The binder covers a surface of its target, a DUF3168 domain-containing protein, formed by one face of a helix, a strand running into a long loop, and parts of neighbouring strands and loops. Nonpolar side chains there lie among charged ones and exposed backbone.

Target sequence: MSDEQGIRAVADALYTMAERVMDAPTTLEIVPTAPAELPAAMVQMLPGDPVRKRYKNGDWVGVQRWALYLRVAVRDTEQRVGAVEVLQEATDRIEDAVPDLPAGCEFRGTAADGTPTMRDAAEDYETWQVTFSTEFKRTRERR

Starting binder: MEKRVILRIKIYYVEGGDKPKKIGEYEFEVPVSMSESEVRLRVELMAESLAKVLLEKFEKARKQ

All structures here are predicted, and each effect comes from comparing modelled interfaces, not from measurement. At the start, the binder's second strand pairs with the backbone of target V31 and T33, while its helix lies across target R8, A11 and L28 to I30. The starting design is the first lead, and mutations always refer to the binder.

Step 1 tries R8K, E48D and F58I, and predicted binding is unchanged. Binder positions 8 and 58 make no steady target contact before or after. The shorter D48 gives up the salt bridge to target R8 but also escapes the like charge of target D12, changes that may offset each other. The starting design remains the current lead.

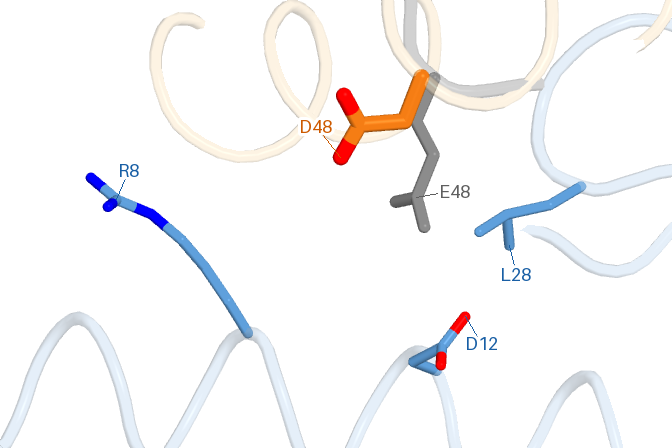
E48D is shown near target R8, D12 and L28, with the old side chain gray, the new one orange and target residues blue. Throughout, dashed lines are the polar contacts of just the one model drawn; the text goes by what most predictions agree on, which may be fewer bonds.

In step 2, L41Y, L45M and S49A are expected to reduce affinity sharply. On the helix, Y41 adds contact with target M45, while the new methionine at 45 reaches that residue but loses target A11. A49, lacking a hydroxyl, drops the hydrogen bond to the backbone of target L28. The added packing may not make up for these losses. The set is discarded.

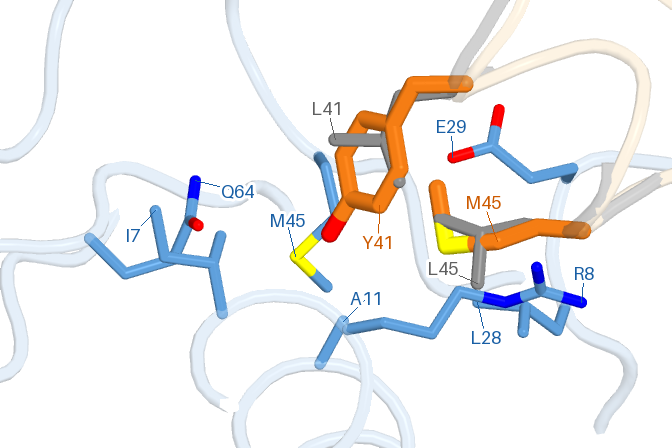
L45M and L41Y are shown with target I7, R8, A11, L28, E29 and M45.

Step 3 combines F28Y, E48Y and L50H, and the predicted effect is strongly negative. The model can no longer place the binder reliably, so new contacts cannot be read. In the current lead, binder F28 rests against target E29, L50 against target I30, and E48 pairs with target R8. Adding polarity at the nonpolar positions while removing that charge is a plausible cause.

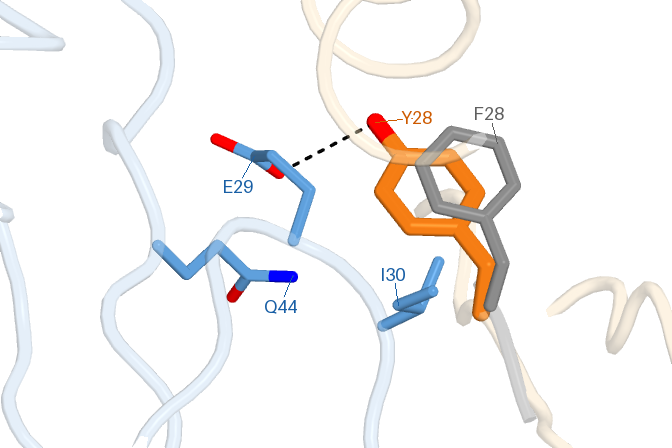
F28Y is shown with target E29, I30 and Q44.

With Y26F, L45G and K52H in step 4, the modelled interface deteriorates badly and the binding position is again uncertain. Binder Y26 had covered target I30, V31 and P32, and K52 only grazed target Y15. Glycine removes the side chain that met target A11, L28 and E29 and tends to destabilize helices, making it the likeliest culprit.

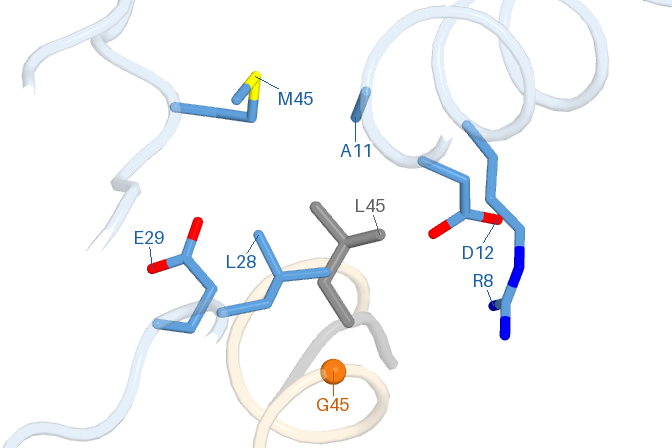
L45G, overlaid on the earlier design's pose, is shown with target R8, A11, D12, L28, E29 and M45.

Step 5 brings E38Q, E44S and E48D, and predicted binding is improved. Q38 keeps its contact with target P47 and its hydrogen bond to the target G48 backbone, and now packs against G48 too. S44 replaces a salt bridge to target R8 with a hydrogen bond. This time D48 holds its bridge to that arginine while avoiding target D12, and binder L45 also reaches the arginine. A less acidic helix may fit here better, though no mutation earns the credit alone. This becomes the current lead.

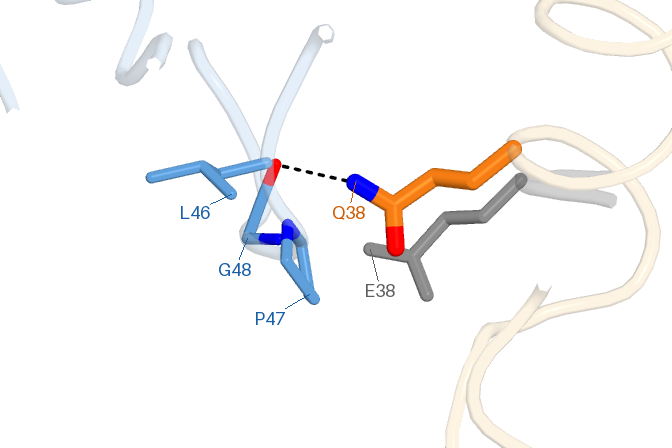
E38Q is shown beside target L46, P47 and G48.

Step 6, with Y13H, S44D and A47L, leaves predicted binding about level. Binder positions 13 and 47 stay clear of the target. D44 only brushes target R8, so the serine's hydrogen bond appears dispensable. The current lead stands.

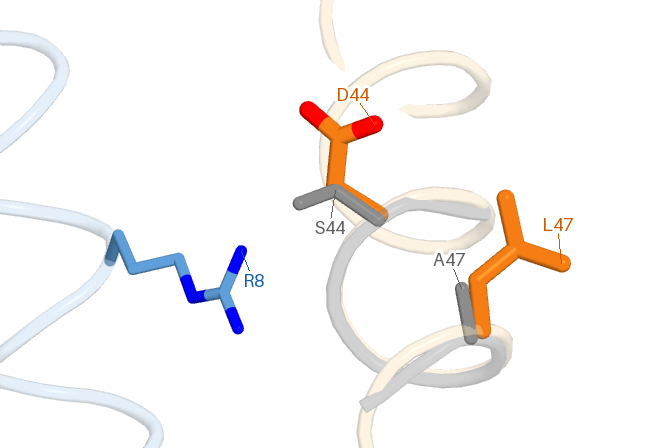
S44D and A47L are shown with target R8.

The step 7 variant, carrying F28L, Q38I and K60E, underperforms by a wide margin in silico. No dependable binding mode emerges. Isoleucine cannot make Q38's side-chain hydrogen bond to target G48, and leucine removes the aromatic ring next to target E29. Binder K60 had no steady contact. The cause remains unresolved.

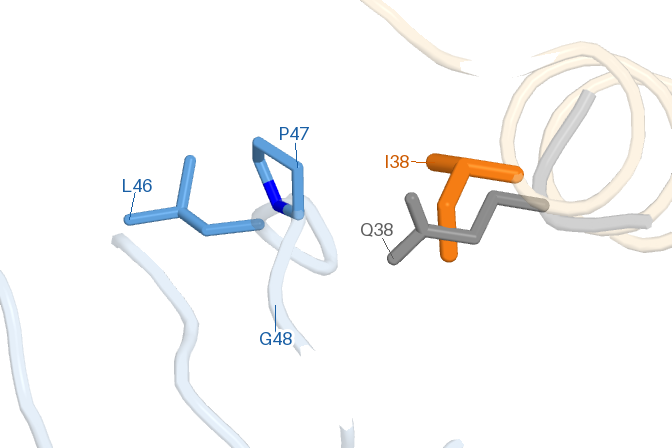
Q38I is shown with target L46, P47 and G48.

For M1N, Q38K and L50V in step 8, the predicted effect is negative. K38 loses the packing on target P47 and the hydrogen bond to target G48, which it now merely skims. N1 loses a marginal contact with target R119, while V50 still meets target I30. The loosened hold on the P47 loop is the most visible explanation, and the set is dropped.

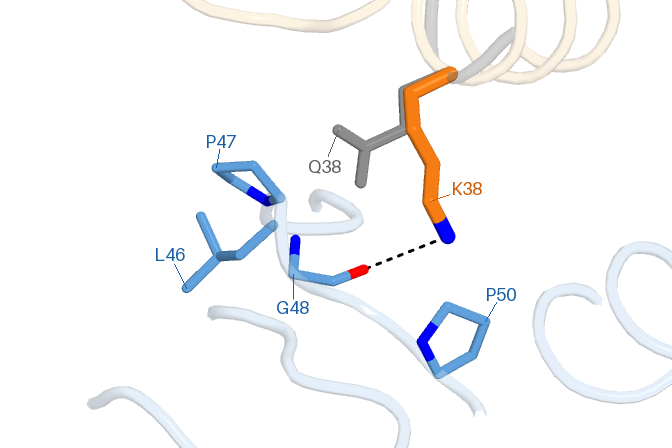
Q38K is shown with target L46, P47, G48 and P50.

Step 9 introduces E29A, L45D and S49Q, and predicted binding is greatly reduced. Binder A29 trades the salt bridge to target R119 for a backbone hydrogen bond to target Q44. D45 bridges to target R8, but leaves target A11 and sits near the like charge of target E29. Q49 preserves the bond to the target L28 backbone. An acid seems a poor fit at 45, even with a partner available.

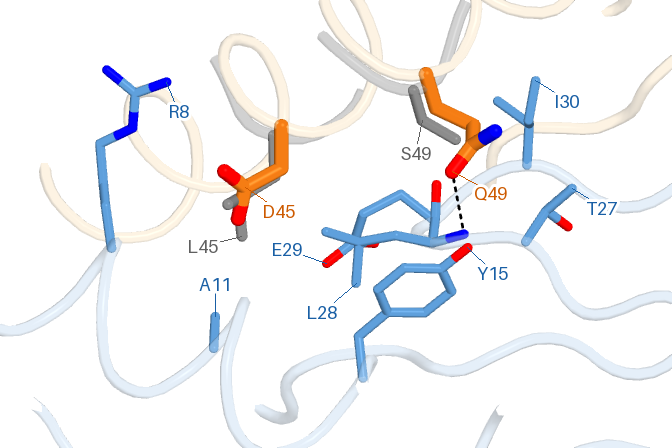
L45D and S49Q are shown with target R8, A11, Y15, T27, L28, E29 and I30.

Step 10 makes Y13V, L41F and F58V, which together are expected to enhance affinity. Where binder L41 met only target R8, F41 spreads over target I7, R8 and M45. Binder L45 also reaches target M45, M1 settles against target R119, and E25 gains a hydrogen bond to target T33, although Q38 lets go of target G48. Neither valine has a steady target contact, so the ring's broader nonpolar coverage is the likeliest source of the gain. This is now the current lead.

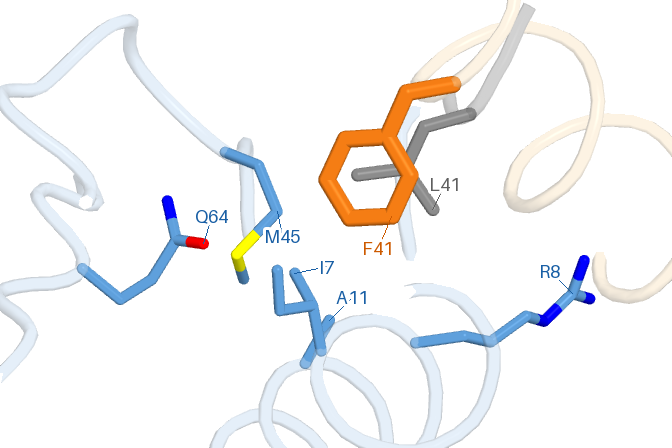
L41F is shown with target I7, R8, A11, M45 and Q64.

In step 11, R4Y, L45K and K57E make the modelled interface deteriorate markedly. Y4 removes a like-charge encounter with target R119, but E57 forfeits the salt bridge to target E37. K45 pairs with target D12, yet approaches the positive target R8 and loses packing on target A11, E29 and M45. A positive charge seems no more welcome here than a negative one.

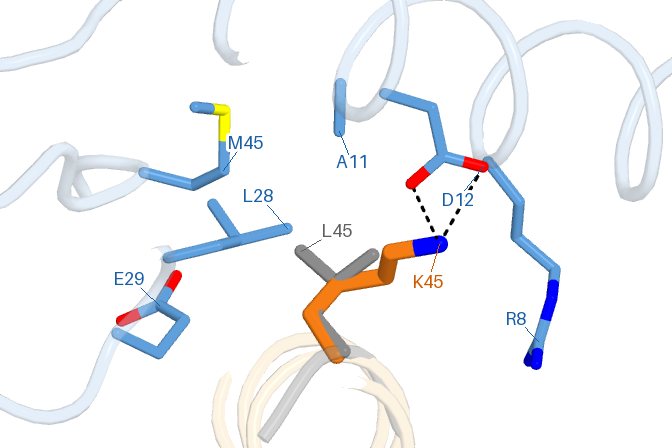
L45K is shown with target R8, A11, D12, L28, E29 and M45.

Step 12 tests R8A, Q38V and L45Y, with a large negative predicted effect. Binder A8 is off the interface, V38 still touches target P47, and Y45 meets the same residues as leucine. The losses appear elsewhere: binder F41 leaves target R8, L50 leaves target I30, and K57 leaves target E37. The bulkier tyrosine may be displacing the helix.

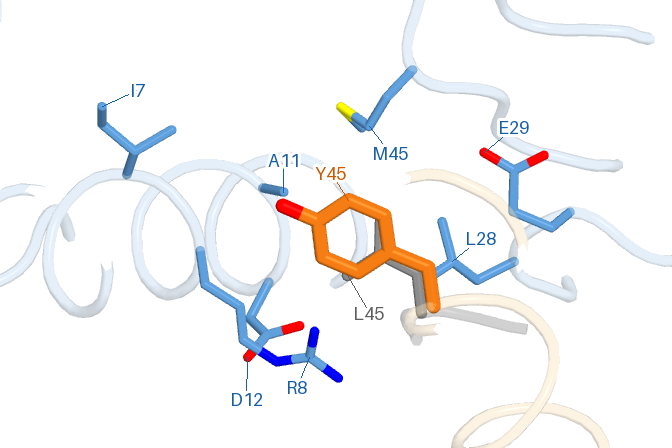
L45Y is shown with target I7, R8, A11, D12, L28, E29 and M45.

With M1V, E27D and M34W, the step 13 variant underperforms in silico. D27 retains the backbone pairing with target V31 and the salt bridge to target R71, and W34 adds target L46 to its contact with P47. V1 has only a faint contact with target R119. These contacts do not readily explain the decline, and the current lead stays.

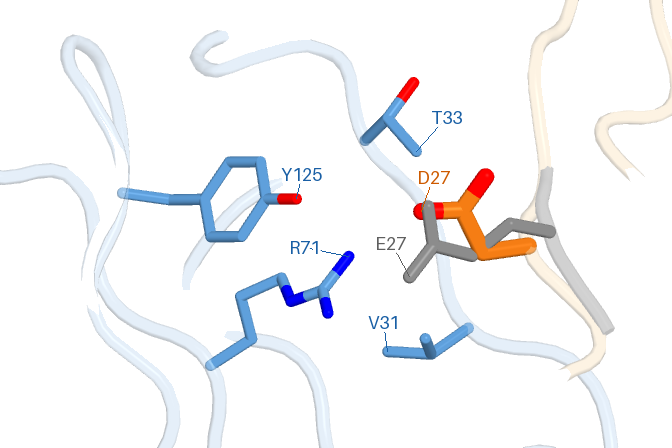
E27D is shown with target V31, T33, R71 and Y125.

Step 14 applies K10R, S44D and D48E, and predicted binding is essentially unchanged. Binder R10 makes no steady contact, and D44 has a hydrogen bond to target R8 involving backbone. E48 keeps its bridge to that arginine but again nears target D12, perhaps offset by new bonds from binder K52 to target Y15 and E19. The mutations are not kept.

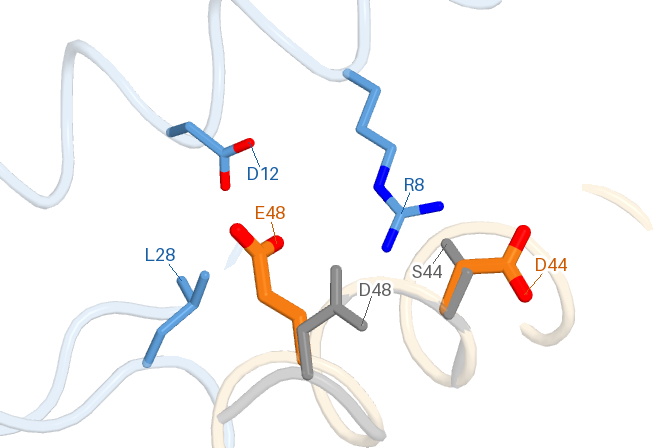
D48E and S44D are shown with target R8, D12 and L28.

M1G, K22L and F41R, in step 15, are expected to reduce affinity. R41 gains a salt bridge to target E4 and still lies on target I7 and R8, but loses target M45. G1 gives up target R119, and binder position 22 remains off the interface. The new charge pair may be worth less than the lost packing.

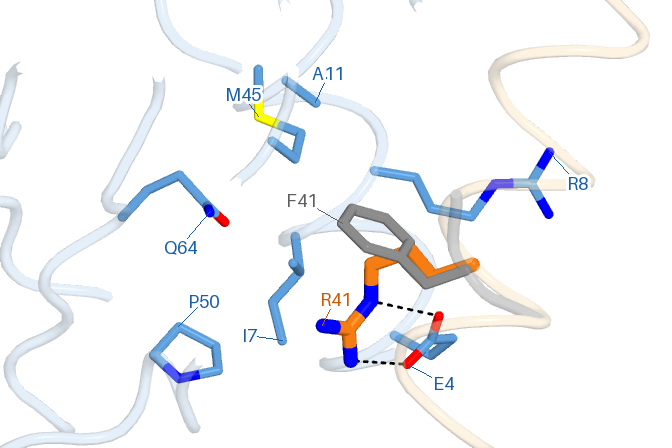
F41R is shown with target E4, I7, R8, A11, M45, P50 and Q64.

Step 16 combines E27Y, E29P and S44Q, and predicted binding is much reduced. Y27 maintains backbone pairing with target V31 but cannot form the salt bridge to target R71. Binder P29 loses the bridge to target R119, and proline also suits a strand poorly. Q44 on the binder hardly reaches target R8. Stripping the strand of its acids probably accounts for much of the drop.

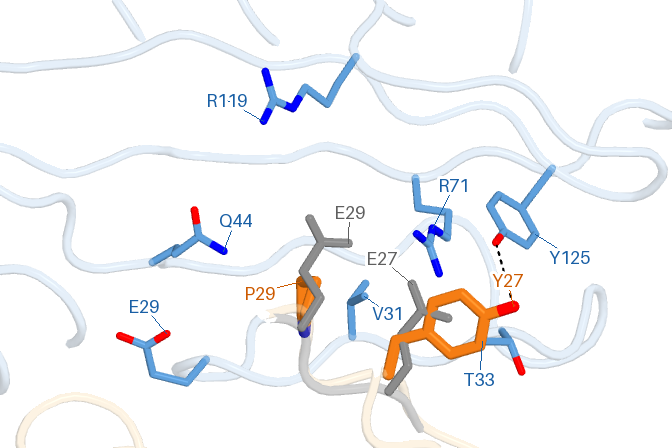
E27Y and E29P are shown with target E29, V31, T33, Q44, R71, R119 and Y125.

In step 17, M1L, F28D and L45A have a strongly negative predicted effect, and the binder's placement becomes unreliable. Aspartate puts an acid where binder F28 lay against target E29. Alanine is probably too small to fill leucine's site among target R8, A11, L28, E29 and M45. Either could undermine the interface.

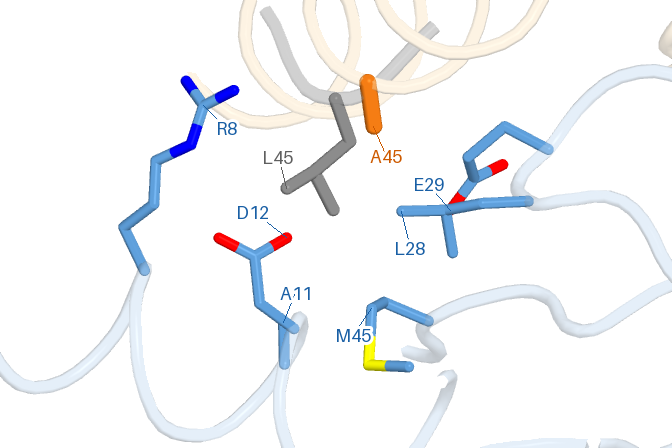
L45A, overlaid on the earlier design's pose, is shown with target R8, A11, D12, L28, E29 and M45.

The best design overall is the lead from step 10, carrying Y13V, E38Q, L41F, E44S, E48D and F58V. It far outperforms the start in silico, with a confidently predicted interface.

Final binder: MEKRVILRIKIYVVEGGDKPKKIGEYEFEVPVSMSESQVRFRVSLMADSLAKVLLEKVEKARKQ

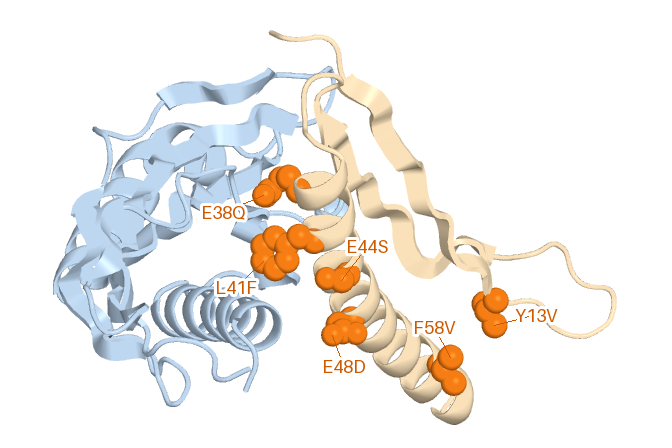
The whole final complex is shown with the target pale blue, the binder pale orange and side chains that differ from the start as orange spheres.

The predictions favor a binder strand that pairs through E25 and E27 with the backbone of target T33 and V31, with acids at binder 27 and 29 for target R71 and R119. Binder Y26, M46 and L50 supply packing around target I30. Every variant replacing binder F28 lost a reliable pose, so phenylalanine is the safest choice there.

On the binder helix, the predictions favor leucine at 45: smaller, bulkier and charged replacements, and even methionine, all came with large predicted losses, though always alongside other mutations. Phenylalanine suits 41, over target I7 and M45, whereas tyrosine and arginine appeared only in poorer variants. Around this core, the preferred pattern is glutamine at binder 38 against target P47, a small polar residue at 44 and an acid at 48 beside target R8, serine at 49 for the target L28 backbone, and lysine at 57 for target E37. The main things to avoid are removing the strand's acids and trading nonpolar packing at 41 or 45 for a new salt bridge.